A three-helix minibinder for the chaperone FliS

A tryptophan, the only one in the target, offers its broad indole ring to the binder from a helix near the end of the chain. Around it lies a largely nonpolar surface edged with charged side chains. The target is the flagellar secretion chaperone FliS from Paenibacillus, and the binder is a 63-residue miniprotein. All structures and binding effects here are model predictions, and experiments might show otherwise.

Target sequence: MMNLNQNKYMENSIRTASPTQLLIMLCDGAIRFCKLGMEAIKKKDYIEAGTYIGKVQNIINELVLTLDLKAPVSEGLLKLYDYLLHRLIESNIKKDIAIVEEVTQFLVELKETWMSAALVIRQGNTPGVQHV

Starting binder: MDDDEREEVRKVLEELRDDVSRSGLHPSGGTTSIAKKILRIVFPPDDDQDERAREIIRDIFED

The predicted pose of the binder on its target:
Amino acid sequence: MMNLNQNKYMENSIRTASPTQLLIMLCDGAIRFCKLGMEAIKKKDYIEAGTYIGKVQNIINELVLTLDLKAPVSEGLLKLYDYLLHRLIESNIKKDIAIVEEVTQFLVELKETWMSAALVIRQGNTPGVQHV
Amino acid sequence: MDDDEREEVRKVLEELRDDVSRSGLHPSGGTTSIAKKILRIVFPPDDDQDERAREIIRDIFED
Repeated sequence: MMNLNQNKYMENSIRTASPTQLLIMLCDGAIRFCKLGMEAIKKKDYIEAGTYIGKVQNIINELVLTLDLKAPVSEGLLKLYDYLLHRLIESNIKKDIAIVEEVTQFLVELKETWMSAALVIRQGNTPGVQHV
Repeated sequence: MDDDEREEVRKVLEELRDDVSRSGLHPSGGTTSIAKKILRIVFPPDDDQDERAREIIRDIFED
């Protein structure tokens, strides 16, 4: 639980976040719940583990709902999101930390991809800056 | 889960990362347009959608 000053700053950040920032924050939240789920499995608190795994699934379902399904790239992303959802179901049945770790790795890569895309847009908008 | 399915989705992610990375290397204005287009596909601007996302994010930090 955050202190009162952090809560004020976090709410302002959420309220003013751009769509891209919201996407990155959703990915970050899913990663945090994966890590909490893995810790719960280590403690053999399987009710708590199921709760965190369910929270990851809720975030991924939101990402599925937000996709522009008319675009060709969305077909591949739907396959990826569906794969992650099935692996999360399997991890909860088997209580298998390695499966949650796999899902975490995919989510980290997705978050990094969106951060890179945001950086490309910023660098493209700044005149005279050389691109890398 | 099938190893073939995992490899398929791994390739999806690699191609997506490559597309974003190449957007930064091309000198034409089209490179930033590709990255922007991808982000608009993945998370289109929509006031109702954005408010749903904010509520989910608030719940993340309350846990």

Helices 1 and 2 of the binder meet the target around that tryptophan, W114. A loop then crosses target L23 and T66, and helix 3 lies along target I14, L22 and L26. Every mutation is in the binder, and each trial is made from, and compared with, the best design so far.

Trial 1. D63→P leaves predicted binding about the same. The binder's last residue gives up a salt bridge with target K55, and the proline finds no lasting partner. An ion pair at a chain end is often mobile and well solvated, which may be why this one seems dispensable. The starting design is retained.

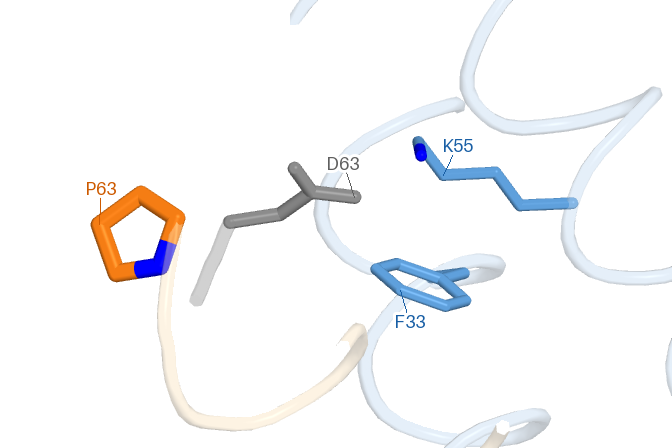
D63→P beside target F33 and K55, with the old side chain in gray, the new one in orange and target residues in blue. Throughout, dashed lines are the polar contacts of just the one model drawn; some don't hold up in repeat predictions, and the text doesn't count them.

Trial 2. R17→A + I38→P + R58→E is predicted to be severely damaging, and the binder can no longer be placed with confidence. The original arginines pair with target E109 and E11, respectively. Alanine cannot make such a pair, glutamate would face a like charge, and proline may distort helix 2 near target W114. Any of these could be responsible, and all are discarded.

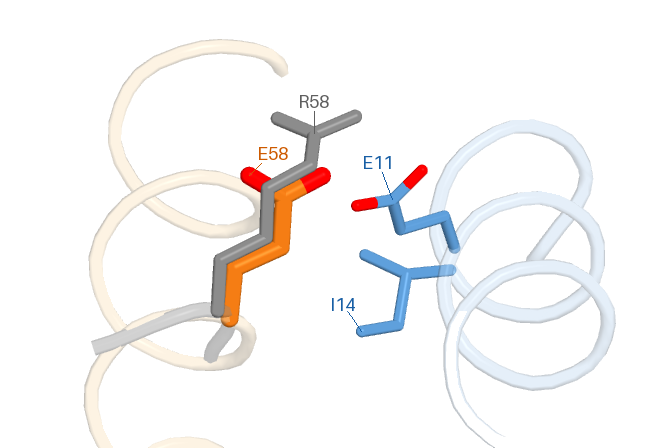
R58→E with target E11 and I14.

Trial 3. V12→P + I41→K + Q49→S makes little difference to predicted binding and is not adopted. The proline still rests on target G76, while the serine only grazes target E62 and T66. The lysine preserves the main-chain hydrogen bond to target D68, adds a salt bridge to it and forms a backbone hydrogen bond with target S74. It leaves target V73, however, and binder E8 loses target K79, so gains and losses may cancel.

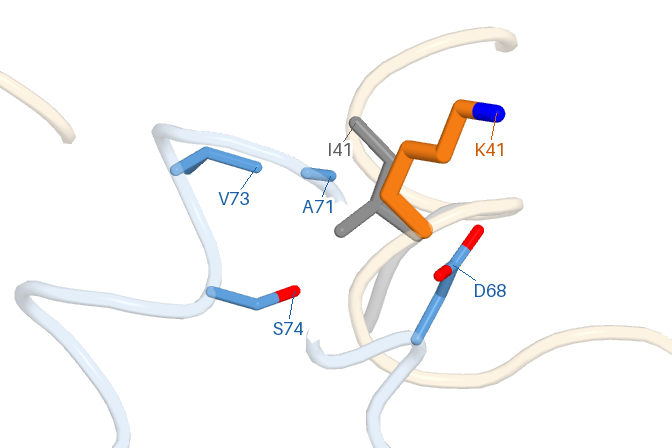
I41→K with target D68, A71, V73 and S74.

Trial 4. L16→R + Q49→M + R58→I gives a poorer predicted binder and is set aside. Binder L16 lies against target T113 and W114, whereas the arginine leaves both for target V73, bringing a charge to nonpolar surroundings. The isoleucine still touches target E11 and I14 but cannot form the salt bridge. These losses plausibly outweigh the methionine's added reach to target L65.

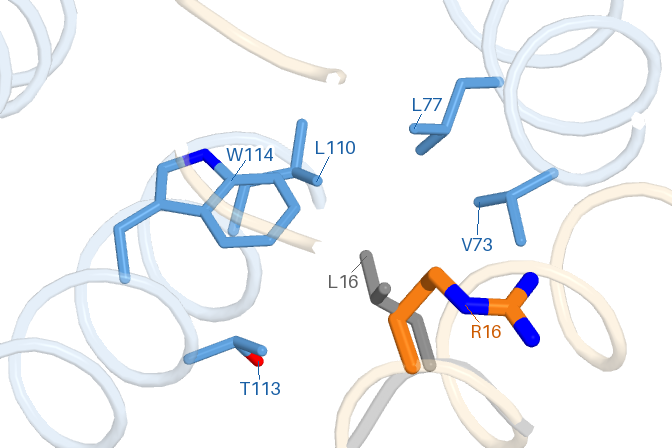
L16→R with target V73, L77, T113 and W114.

Trial 5. T31→S + I57→L is predicted to be tolerated, without a gain that would carry it forward. The threonine only brushes target V120, so serine has little to lose. Leucine covers the same target residues as isoleucine, I14, L22, M25 and L26, suggesting that this patch accepts either branching pattern in an aliphatic side chain of this size.

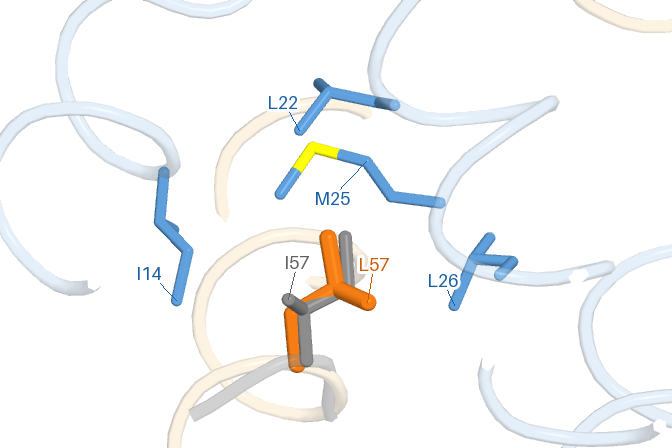
I57→L with target I14, L22, M25 and L26.

Trial 6. With Q49→V + A53→S, predicted binding is essentially unchanged. Valine takes over the glutamine's contact with target T66, and serine sits against target L22 as alanine does. Position 49 appears not to need its amide, and position 53 seems to have room for a hydroxyl. Neither mutation is kept.

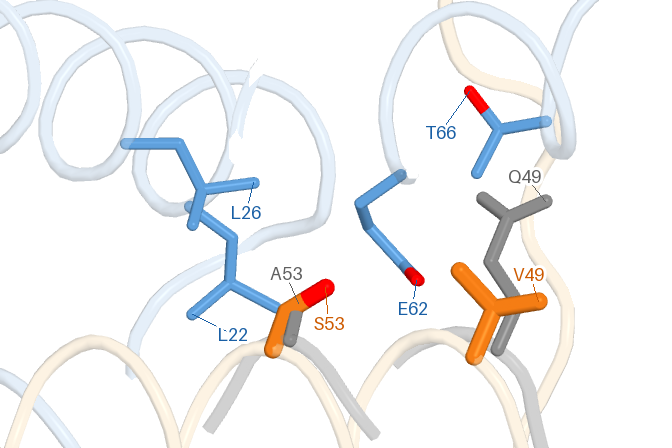
Q49→V + A53→S with target L22, L26, E62 and T66.

Trial 7. L16→W + A35→S + L39→Q is predicted to weaken binding greatly, leaving no reliable model of the complex. Beforehand, binder L16 and L39 both touch target W114, and binder A35 fits against target A117, V120 and I121. A bulky ring may crowd this region, and the polar replacements would shed water with few hydrogen bonds in return. The effects cannot be separated, and the set is dropped.

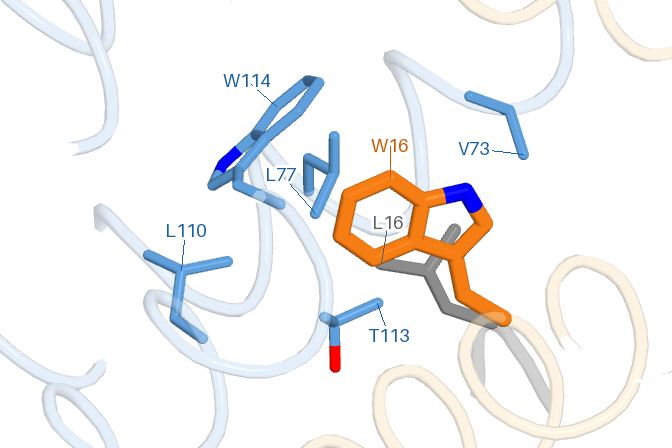
L16→W with target V73, L77, L110, T113 and W114.

Trial 8. R6→N + F43→W + D50→N has no clear effect on predicted binding, so the starting design stands. Asparagine at position 6 removes a positive charge from beside target R87 and hydrogen bonds to target Y83 and E102. The tryptophan keeps the phenylalanine's contacts with target P19, L23, L26 and T66 but loses target L22, which position 50 continues to touch. The loop seems able to hold a larger aromatic ring.

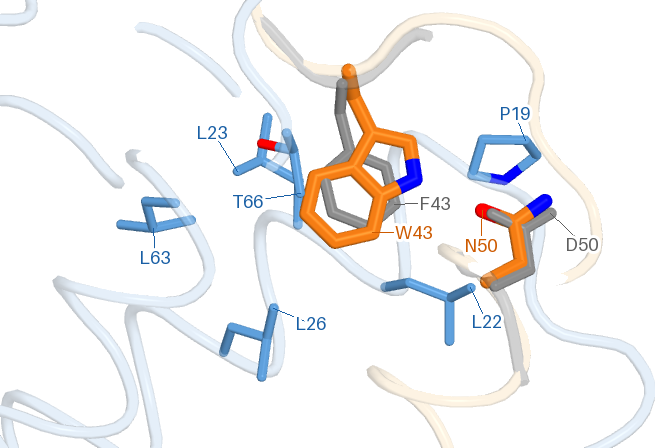
F43→W + D50→N with target P19, L22, L23, L26 and T66.

Trial 9. I41→T is predicted to strengthen binding and yields the new best design so far. Threonine retains the main-chain hydrogen bond to target D68 and the contacts with target A71 and V73, and it also meets target S74. Branched like isoleucine but smaller and more polar, it may better suit the edge of this target loop. The lysine of trial 3 also reaches target S74, with no net benefit in that combination, so that contact alone is an incomplete explanation.

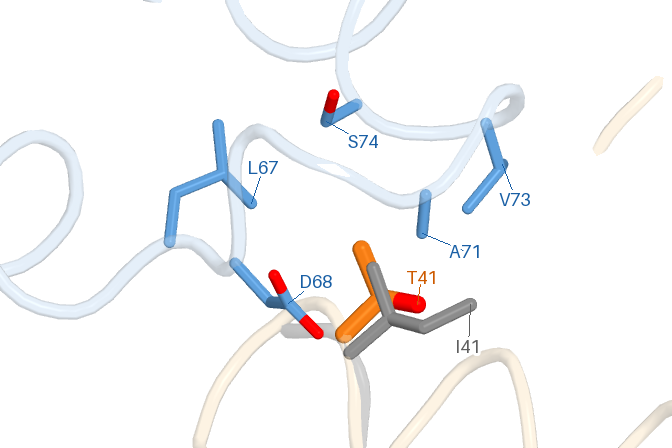
I41→T with target D68, A71, V73 and S74.

Trial 10. R6→P + F61→M is about neutral for predicted binding and is not retained. Proline stays on target Y83 but loses target F106, and methionine stays on target M10 but loses target M2. Both positions lie near the ends of the binder, where some packing can apparently be spared.

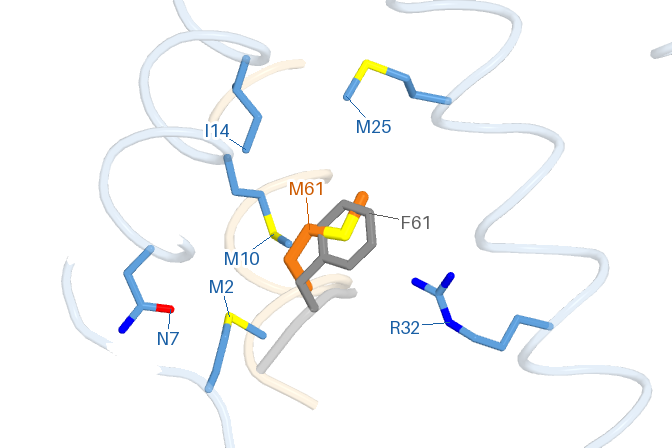
F61→M with target M2, M10 and I14.

Trial 11. L16→I is predicted to be tolerated, though no better, and leucine stays. Isoleucine trades target T113 for target V73 and L77 while remaining against W114. Unlike the arginine of trial 4, it keeps an aliphatic surface on the indole, which probably accounts for the even exchange.

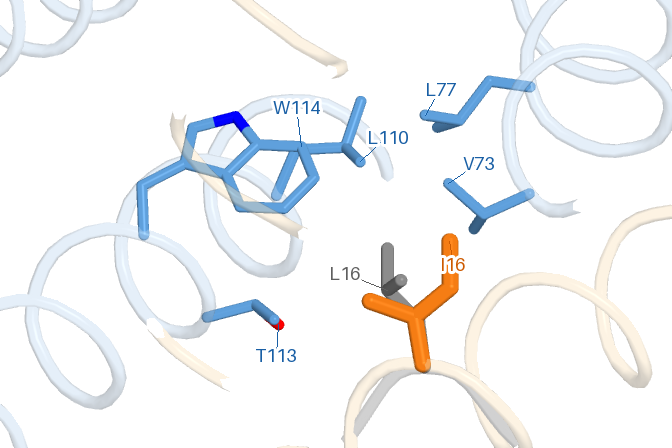
L16→I with target V73, L77, T113 and W114.

Trial 12. G24→L + Q49→A makes a better predicted binder, and both mutations are carried forward. Glycine has no side chain and scarcely reaches target V120, whereas leucine spreads over target S116, L119 and V120. Alanine maintains the contact with target T66, and nearby binder R52 gains target L65. The added nonpolar cover at the end of helix 1 is the likelier cause, though neither mutation is tested alone.

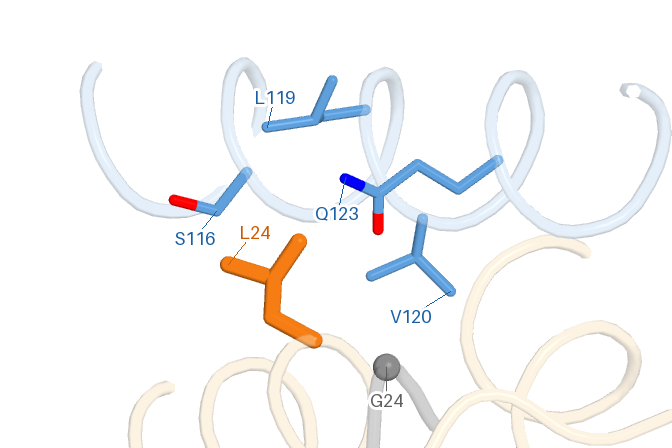
G24→L with target S116, L119, V120 and Q123.

Trial 13. I56→M + I57→F is predicted to weaken binding and is rejected. Both isoleucines touch target L26, and neither replacement does. The methionine picks up target N58 instead, while the phenylalanine keeps target I14 and M25 but also loses L22. Given the tolerance of leucine in trial 5, this patch seems to require a fitting shape as well as hydrophobicity.

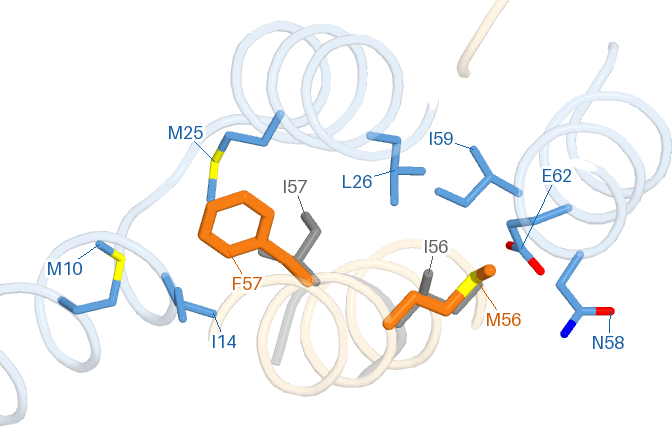
I56→M + I57→F with target I14, M25, L26, N58, I59 and E62.

Trial 14. V42→A leaves predicted binding much as it is. The shorter side chain no longer reaches target L23 but still touches W114, so the valine's additional bulk appears to contribute little. With no advantage to the change, valine remains.

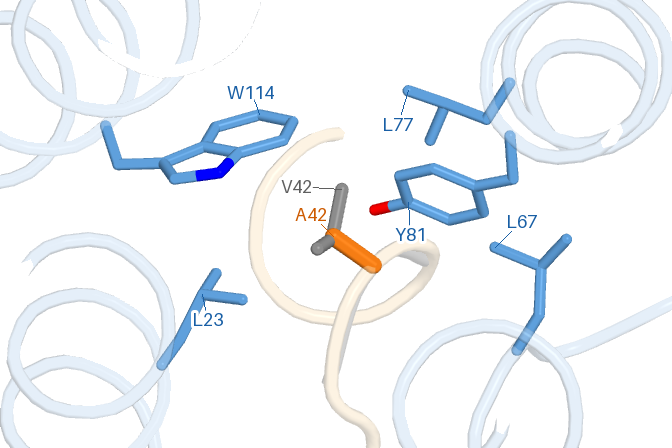
V42→A with target L23, L77 and W114.

Trial 15. R10→K + I38→K gives a far poorer predicted binder, with no dependable docking arrangement, and is abandoned. Binder R10 lies on target F106 and pairs with target E109; lysine conserves the charge but lacks the flat guanidinium group. Binder I38 now packs against target W114, and lysine there would put a charge into a nonpolar contact. That is the more drastic chemical change, but either could contribute.

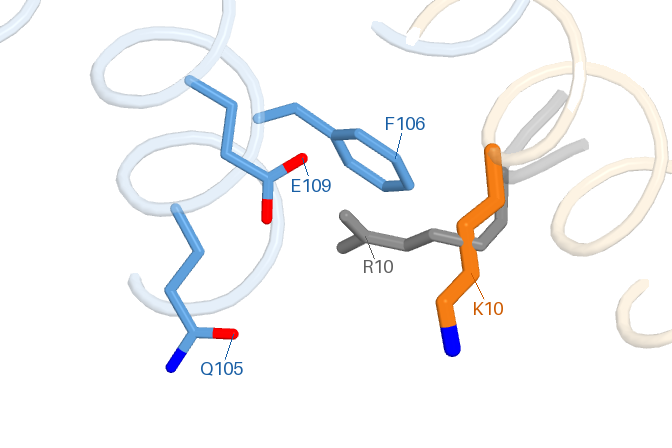
R10→K with target Q105, F106 and E109.

Trial 16. R17→K + K36→R + F61→I is predicted to be advantageous, and all three mutations enter the best design so far. The lysine keeps the salt bridge with target E109 while losing target T113. The arginine still lies on target I121, and the isoleucine still covers target M10 and I14. Each preserves the charge or nonpolar character of its position, and the contacts do not explain the improvement.

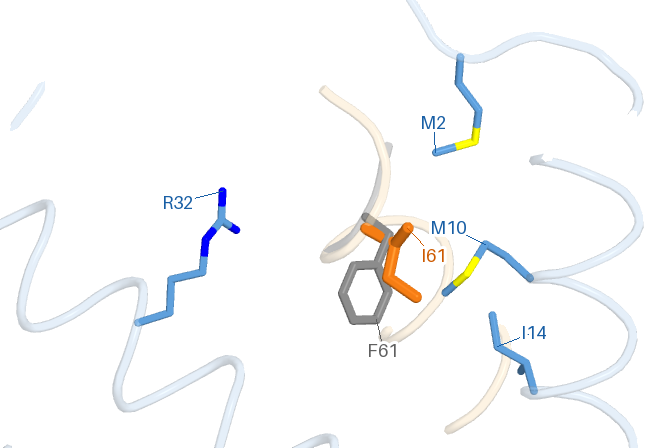
F61→I with target M2, M10, I14 and R32.

Trial 17. L16→I + T32→V produces no appreciable change in predicted binding and is not taken up. Isoleucine repeats the exchange of trial 11, again staying on target W114. Valine, a nonpolar near match for threonine in shape, shifts from target G124 to I121 with no evident benefit.

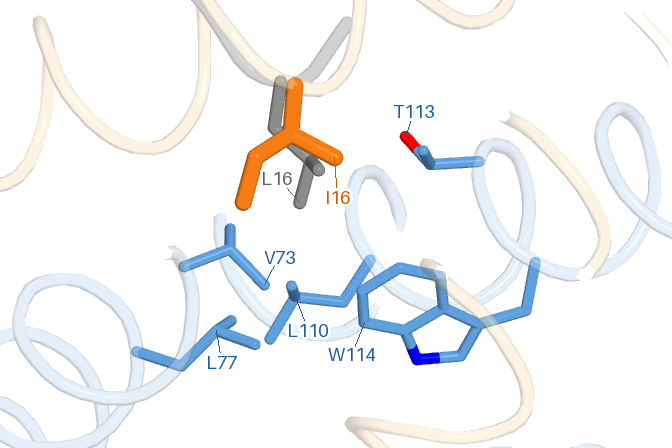
L16→I with target V73, L77, L110 and W114.

Trial 18. V20→T + S23→G + L39→N is predicted to be strongly damaging and is discarded. Threonine keeps the valine's contacts with target T113, S116 and A117, though with a more polar surface, and glycine nearly loses target V120. Asparagine leaves the leucine's place against target W114, A117 and A118, touching target I121 and hydrogen bonding to target T20 instead. As in trial 7, an amide at position 39 accompanies a large loss, which suggests, without isolating it, a need for nonpolar packing there.

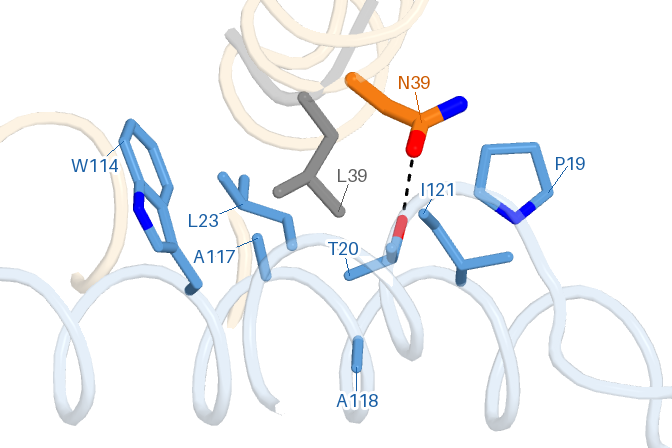
L39→N with target T20, W114, A117, A118 and I121.

Trial 19. S28→M + F43→H + R58→L results in a poorer predicted binder and is not kept. Position 28 has no persistent target contact in either form. Histidine, smaller and more polar than phenylalanine, holds target L23 and T66 but loses P19 and L22. Leucine lies on target E11 and I14 without the arginine's salt bridge. Reduced ring packing, the missing ion pair or both could underlie the decline.

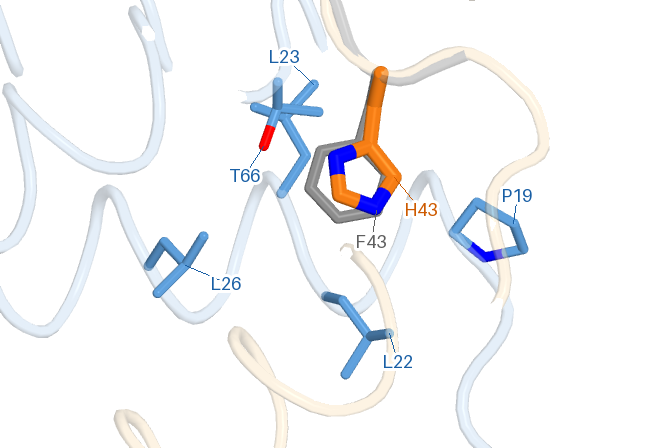
F43→H with target P19, L22, L23 and T66.

The best design overall comes from trial 16 and carries R17→K + G24→L + K36→R + I41→T + Q49→A + F61→I. It is a far better predicted binder than the starting design, and its interface is modelled with confidence.

Final binder: MDDDEREEVRKVLEELKDDVSRSLLHPSGGTTSIARKILRTVFPPDDDADERAREIIRDIIED

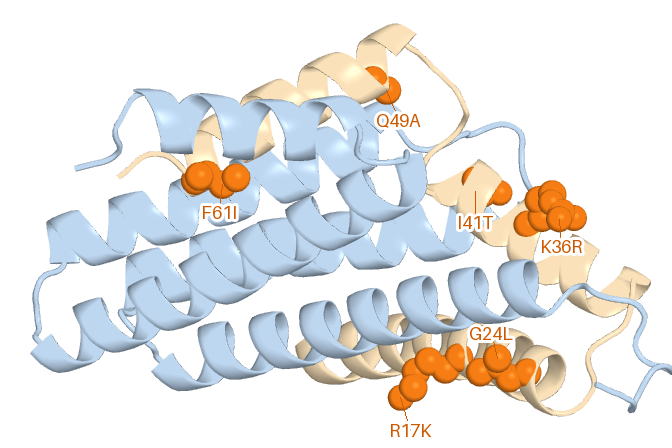
The whole final complex, with the target in pale blue, the binder in pale orange and the side chains that differ from the start as orange spheres.

The predictions favor aliphatic side chains around target W114: leucine or isoleucine at binder position 16, isoleucine at 38, leucine at 39 and valine or alanine at 42. Binder V9, L13, V20 and A35 continue this nonpolar face, and leucine at 24 extends it to target L119 and V120. Threonine at 41, with its backbone bonded to target D68, is the one improvement traced to a single mutation. On the patch around target L22 and L26, the favored pattern is phenylalanine or tryptophan at binder position 43, isoleucine at 56 and isoleucine or leucine at 57.

At the edges, the models favor positive side chains facing target glutamates: binder R10 and K17 toward E109, R52 toward E62 and R58 toward E11. Every trial that replaces R58 gives a poorer predicted binder, although always alongside other mutations. Binder positions 6, 49 and 63 appear permissive. On the evidence of combined mutations, the predictions argue against charges or amides in the cluster around target W114, tryptophan at binder position 16, proline at 38, histidine at 43, and replacements at 56 and 57 that leave target L26 uncovered.